# Fitting a nanobody to a phosphoglycolate phosphatase

A protein surface that mixes greasy side chains with charges of both signs poses a chemical problem: a binder has to cover the nonpolar patches without stranding the polar groups beside them. This site, on phosphoglycolate phosphatase from a Halobacteriovoraceae bacterium, combined an exposed helix with loops rich in charged residues.

Target sequence: MNIKYLQAIVFDLDGTLVDSRLDFDKMRRDLGFPPGVPILEHLSLQEDENYIKKCNQIICEHEENGVQVATLMPGVHKLLEIIKIKGLKTGILTRNNSNVTRLTLEKFKLKFDVVYSREDCRPKPHPEGLLRMAKNWEVKPENMLYIGDFLFDLETAKNAKAKSCLYLNSKNHELKSQADYVLESYDILIKSLSL

Starting nanobody (VHH): QVQLVESGGGLVQAGGSLRLSCAASGFSIIFKNAYWYRQAPGKEREWVAAITPATGLTRYADSVKGRFTISRDNAKNTVYLQMNSLKPEDTAVYYCNVREFIGLSPRDEYWGQGTQVTVSA

In silico complex, binder last:
Amino acid sequence: MNIKYLQAIVFDLDGTLVDSRLDFDKMRRDLGFPPGVPILEHLSLQEDENYIKKCNQIICEHEENGVQVATLMPGVHKLLEIIKIKGLKTGILTRNNSNVTRLTLEKFKLKFDVVYSREDCRPKPHPEGLLRMAKNWEVKPENMLYIGDFLFDLETAKNAKAKSCLYLNSKNHELKSQADYVLESYDILIKSLSL
Amino acid sequence: QVQLVESGGGLVQAGGSLRLSCAASGFSIIFKNAYWYRQAPGKEREWVAAITPATGLTRYADSVKGRFTISRDNAKNTVYLQMNSLKPEDTAVYYCNVREFIGLSPRDEYWGQGTQVTVSA
Repeated sequence: MNIKYLQAIVFDLDGTLVDSRLDFDKMRRDLGFPPGVPILEHLSLQEDENYIKKCNQIICEHEENGVQVATLMPGVHKLLEIIKIKGLKTGILTRNNSNVTRLTLEKFKLKFDVVYSREDCRPKPHPEGLLRMAKNWEVKPENMLYIGDFLFDLETAKNAKAKSCLYLNSKNHELKSQADYVLESYDILIKSLSL
Repeated sequence: QVQLVESGGGLVQAGGSLRLSCAASGFSIIFKNAYWYRQAPGKEREWVAAITPATGLTRYADSVKGRFTISRDNAKNTVYLQMNSLKPEDTAVYYCNVREFIGLSPRDEYWGQGTQVTVSA
């Protein structure tokens, strides 16, 4: 991993820094949504405001329960310490709602220079969140690394002209060829930054 | 100049087909949901079809399922509605709409002026 010119690292939250253990199949069943459908995109096609609000409440309840059972990915605290020592900017760009995001960061005592949650930006794969961070920090997007675990994370980085990194798990191996970098663990990134 | 313009409407006999186009100029639809609505004389506007920008996930009103197909061509900045097996009750002004969301709030929403579709018996 060549990180010599890196000025900022942005993370997705769930599946990348924390594991909320969300049961998306159960969430779809509670919503009455088709199996396998992307939940937020399916919701965006609905027209009835009251139905949309009910669905959003169910989604938020699931996300809140996820905070209670969430675990931190190995090495995150050490990684963030080294990033701070190297003077890099840090951010969160997540599809989690703002309340769940805040509670998660408090639970694990995580701090970032910028945090954008579901209510802050156009949804991934729109590059708005990364572009706003780059503008605010006065850094070139190509000197930013966005780390995530899902296709939309990789597409967001591409749309912003930032570097992408896939945080590898058992379900996303097919995405490896679409990322600029792949991490099996944060130990590799910690070592690279320490040199 | 920002606008969304429908075309392809007209008069067609029952059982026939039409393809509506909705072209955007002055802005990009690449990250916007796209929708078709219609309004028959003396009736309220009703939703017909929708498509997402990223995954192409579609949804249709029950009255048009299996007969209409929404599609998009982001390179041409255009949304389409292929209408097959047309019925007289499909007669309406058809409107194109595109929008994004931040949370539950719509943002950057645009409406076309509409195109007339008339289906004769």

All structures and binding changes were computed, and none was measured in the lab. Residues were numbered sequentially along each chain, not by an antibody scheme. Each mutant was built on the best design so far and compared with it, and every mutation was in the binder.

## 1. S105->T and P106->V

Neither S105 nor P106, both in CDR3, had a steady contact with the target. What the pair of mutations did, basically, was boost predicted binding, and both were carried forward.

The new residues made no steady contact either, so the contacts did not explain the gain. Two β-branched side chains, one replacing a proline, may have changed the loop's preferred shape.

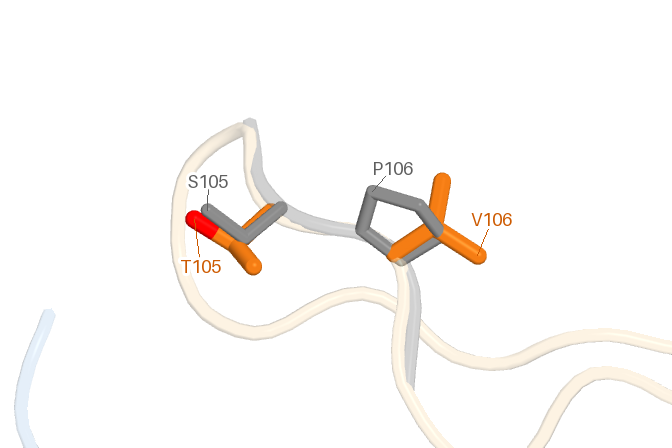
S105->T and P106->V, with no target residue near enough to draw; close-ups show old side chains in gray, new ones in orange and target residues in blue. Only one of the repeated predictions is pictured each time, with dashes for its possible hydrogen bonds; the text goes by what most predictions agree on, which may be fewer bonds.

## 2. T52->V and F101->I

T52 in CDR2 lay against target E41 and L45, and F101 in CDR3 rested on target S44. Here the mutations lowered predicted binding sharply and were dropped.

V52 and I101 kept the same partners, while binder W47 lost contact with target E47. Removing a hydroxyl beside a glutamate could have been costly, as could losing a flat ring, but the two effects were not separated.

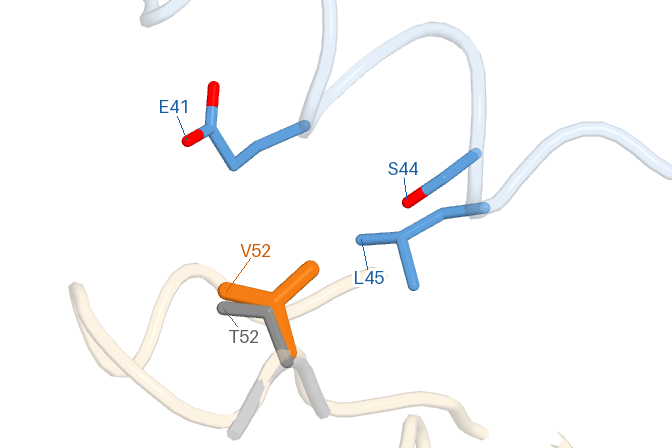
T52->V with target E41, S44 and L45.

## 3. R59->Y and L104->M

R59 in CDR2 hydrogen-bonded to the backbone of target L45 and leaned on L45 and Q46. L104 in CDR3 touched target N56. Introducing tyrosine and methionine greatly lowered predicted binding, and neither was kept.

The mutant could not be placed reliably on the target, leaving no contacts to interpret. Loss of arginine's hydrogen bond was one possible cause.

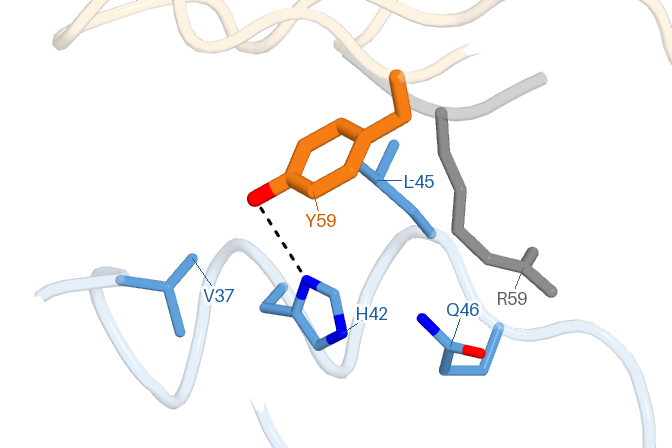
R59->Y with target V37, H42, L45 and Q46.

## 4. R59->L and L104->N

This mutant again replaced R59, the partner of target L45 and Q46, and L104, the partner of target N56. It yielded a binder expected to grip far less firmly than the best design so far, and was set aside.

N104 formed a hydrogen bond to N56. L59 still touched L45 but lost the backbone hydrogen bond and the Q46 contact, and binder W47 left target E47. The new bond apparently could not offset those losses.

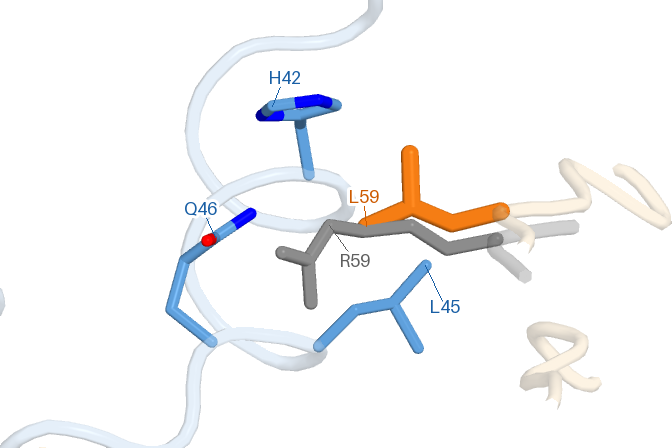
R59->L with target H42, L45 and Q46.

## 5. N33->D and G103->S

N33 in CDR1 hydrogen-bonded to target S44, including its backbone, while G103 in CDR3 only grazed target R118. What these mutations did was reduce predicted binding heavily, and both were discarded.

No dependable model of the complex emerged. Aspartate lacks asparagine's side-chain hydrogen-bond donor, and serine restricts a backbone more than glycine does, so either could have been responsible.

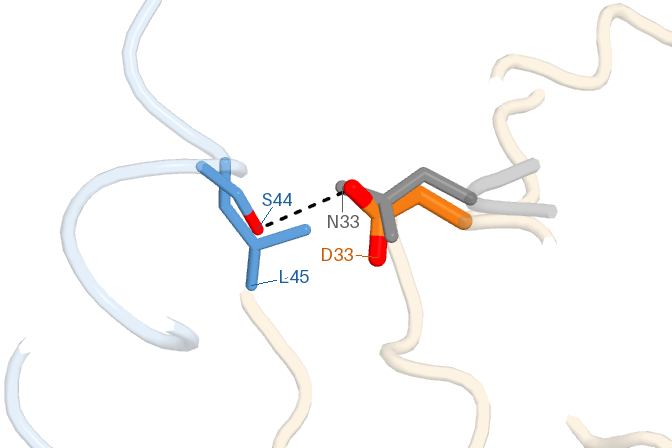
N33->D with target S44 and L45.

## 6. A50->G and E100->F

A50 in CDR2 brushed target L45, and E100 in CDR3 lay along target R122 in a salt bridge. Here the mutations lowered computed binding steeply and were not retained.

G50 still brushed L45, while F100 spread over target R122, P123 and H126 without the salt bridge. Binder T52 and the backbones of A54 and T55 gained hydrogen bonds to target E41. However, N33 lost its bond to the target S44 backbone, and A54 and T55 left target P125 and F152, respectively. This suggested a less favorable seating, which could not be pinned on either mutation.

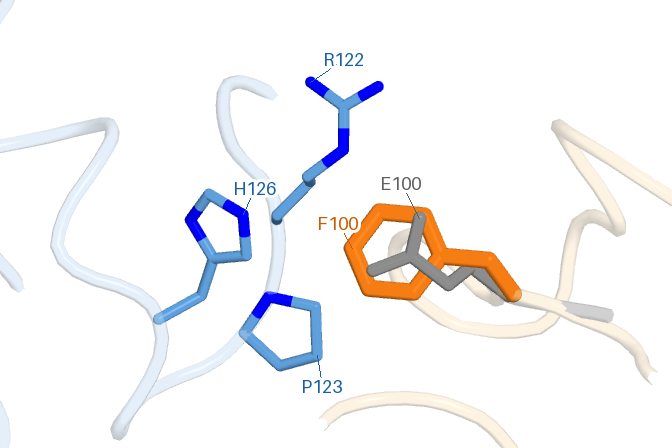
E100->F with target R122, P123 and H126.

## 7. D108->E

D108 in CDR3 also formed a salt bridge with target R122. Introducing glutamate lowered predicted binding, so D108 stayed.

The salt bridge survived, and the contacts offered no explanation. The longer chain may have paid more in lost flexibility to make the same interaction.

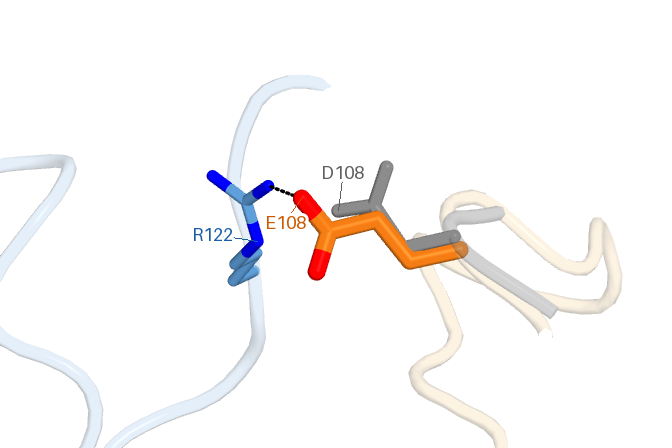
D108->E with target R122.

## 8. R59->W

R59, which held the target's L45 backbone and touched Q46, was mutated alone. Tryptophan yielded a binder predicted to grip much less firmly than the best design so far, and R59 was retained.

W59 lay against target P34 and H42 instead. Binder Y35 picked up target L45, but N33 lost its bond to the target S44 backbone, W47 left target E47, and A54 left target F152. Arginine's reach and hydrogen bonding probably helped align the wider interface.

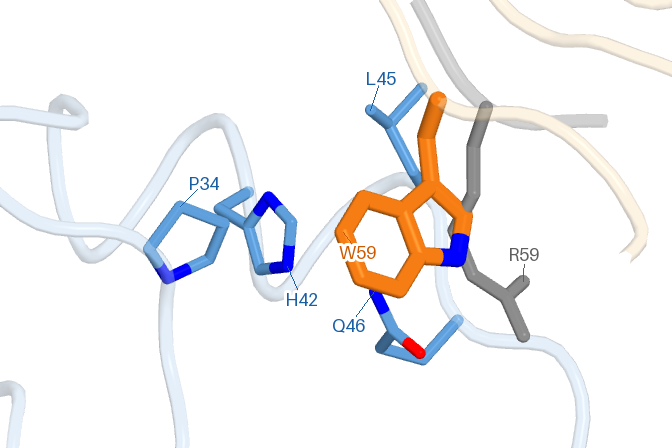
R59->W with target P34, H42, L45 and Q46.

## 9. R59->S and F101->W

This mutant shortened R59, beside target L45 and Q46, and enlarged F101, which sat on target S44. What the pair did was reduce expected binding severely, and it was dropped.

The binder's position on the target became uncertain. The result fitted a need for arginine at 59, although W101 may also have contributed.

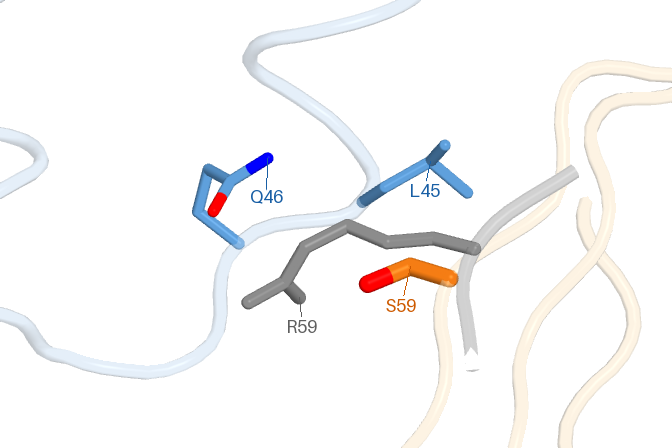
R59->S with target L45 and Q46.

## 10. Y35->W and E100->N

Y35, at the end of CDR1, hydrogen-bonded to the backbone of target S44, and E100 was salt-bridged to target R122. Here the mutations raised predicted binding, and both were carried forward.

W35 gave up the hydrogen bond and settled against target L45 and E47. N100 stayed against R122 without a salt bridge. The larger ring's cover of an exposed leucine may have outweighed the lost polar contacts, or the shorter residue at 100 may have fitted better.

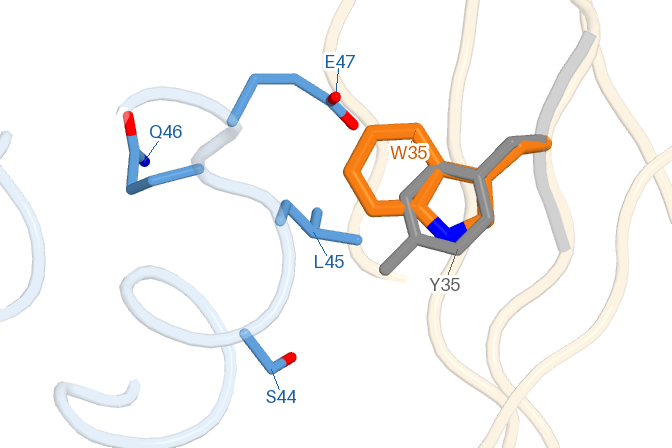
Y35->W with target S44, L45, Q46 and E47.

## 11. L57->A

L57 in CDR2 nestled among target V37, E41, H42 and L45. Introducing alanine lowered modelled binding by a wide margin, so leucine stayed.

A57 only skimmed L45. The backbones of binder A54 and T55 gained hydrogen bonds to E41, but I102 left target D120, and G103 lost its backbone hydrogen bond with target R118. Leucine's bulk likely filled a partly nonpolar hollow that a methyl group could not.

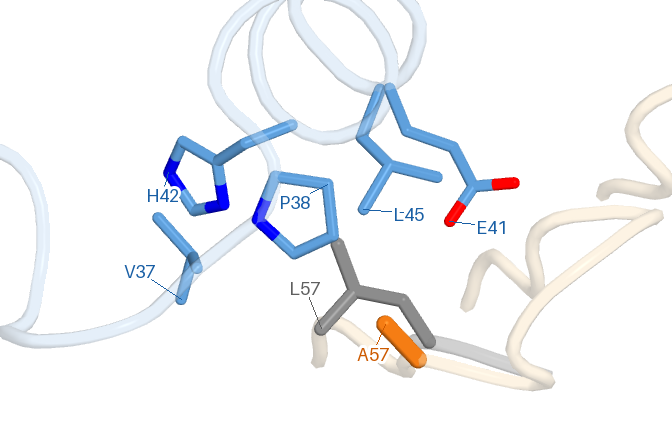
L57->A with target V37, P38, E41, H42 and L45.

## 12. I102->V

I102 in CDR3 lay along the target loop from E119 to R122. Valine yielded a binder expected to grip about as firmly as the best design so far, and was not adopted.

V102 touched the same residues, suggesting that isoleucine's extra carbon added little.

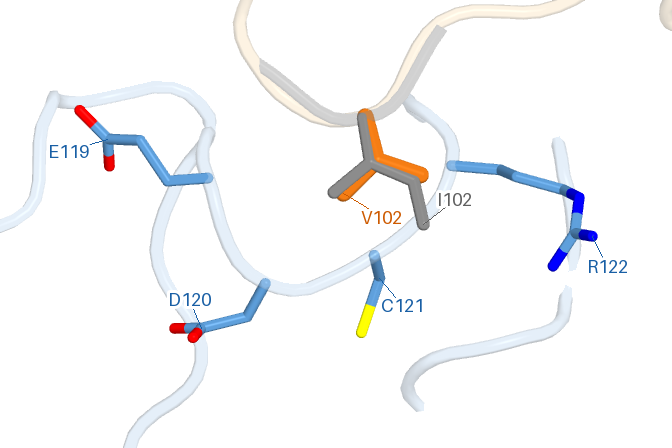
I102->V with target E119, D120, C121 and R122.

## 13. N100->Q

N100 rested against target R122. What glutamine did, basically, was reduce predicted binding, so asparagine remained.

Q100 still touched R122, but binder F31 lost contact with target N159. Since the amide was unchanged, the extra length was the likely problem.

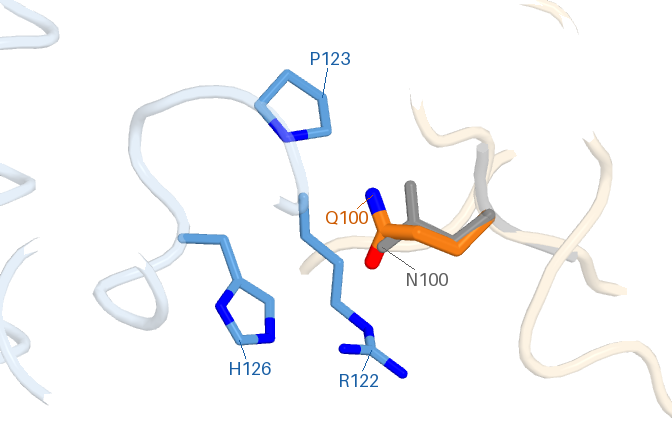
N100->Q with target R122, P123 and H126.

## 14. N100->D

N100, neutral beside target R122, was replaced with an acid of similar size. Here the mutation raised predicted binding and was carried forward.

D100 kept the contact and restored the salt bridge, while binder T52 gained a hydrogen bond to target E41. Aspartate appeared to combine the original glutamate's charge with asparagine's shorter reach.

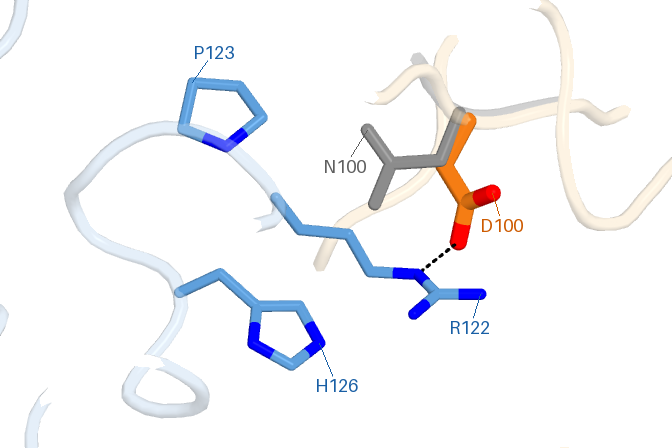
N100->D with target R122, P123 and H126.

## 15. T58->M

T58 in CDR2 made only glancing contact with target L45. Introducing methionine left predicted binding essentially intact, and T58 was kept.

M58 came no more into play against L45, so this side chain probably mattered little to the interface.

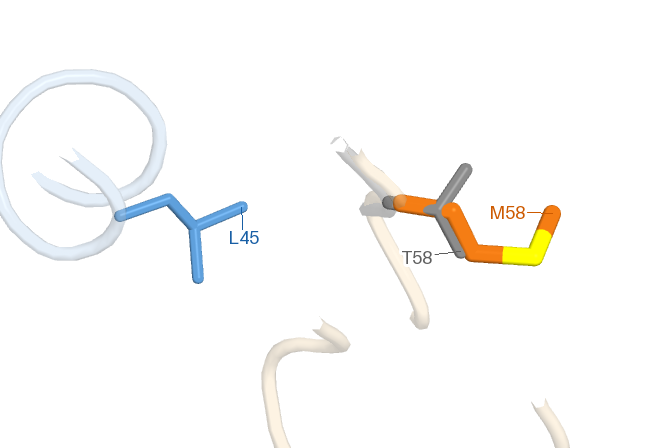
T58->M with target L45.

## The best design

Mutant 14 was the best overall, differing from the start by Y35->W, E100->D, S105->T and P106->V. Its predicted binding was far better than the starting design's, and its interface was modelled with confidence.

Final sequence: QVQLVESGGGLVQAGGSLRLSCAASGFSIIFKNAWWYRQAPGKEREWVAAITPATGLTRYADSVKGRFTISRDNAKNTVYLQMNSLKPEDTAVYYCNVRDFIGLTVRDEYWGQGTQVTVSA

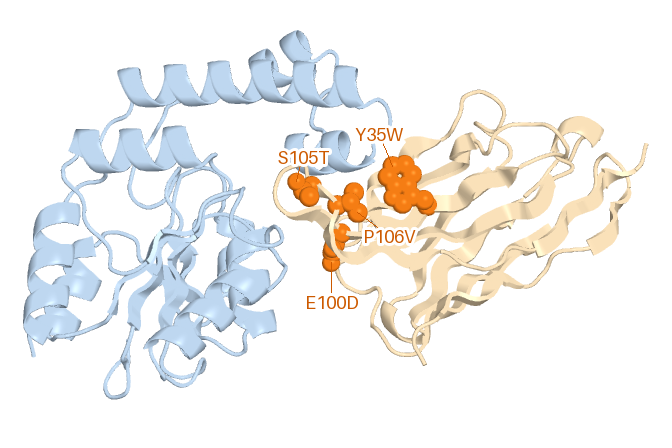
The whole final complex, with the target in pale blue, the binder in pale orange and side chains that differ from the start as orange spheres.

## What the target wanted from a binder

Around target E41 to E47, the predictions favored nonpolar cover ringed by polar contacts. The clearest requirements were a bulky leucine at binder position 57 and an arginine at 59, hydrogen-bonded to target Q46 and the L45 backbone. W35 covered L45, though its benefit was never isolated. Binder T52 and T55 hydrogen-bonded to target E41, N33 to S44 and Y37 to E47, which also formed a salt bridge with binder R99.

At target R122, the predictions favored short acids, with aspartate at both binder positions 100 and 108. Isoleucine and valine served about equally at 102, next to G103's backbone bond with target R118. Binder F31, A54 and T55 covered the neighboring patch of target P125 to P127, F152 and N159. Away from direct contact, T105 and V106 were favored as a pair.

The predictions argued against shrinking L57, replacing R59, or lengthening the side chains at 100 and 108. Substitutions at N33, A50, T52, F101, G103 and L104 called for caution, although each fared badly only alongside another mutation. A new hydrogen bond was not enough to improve predicted binding when established contacts were lost with it.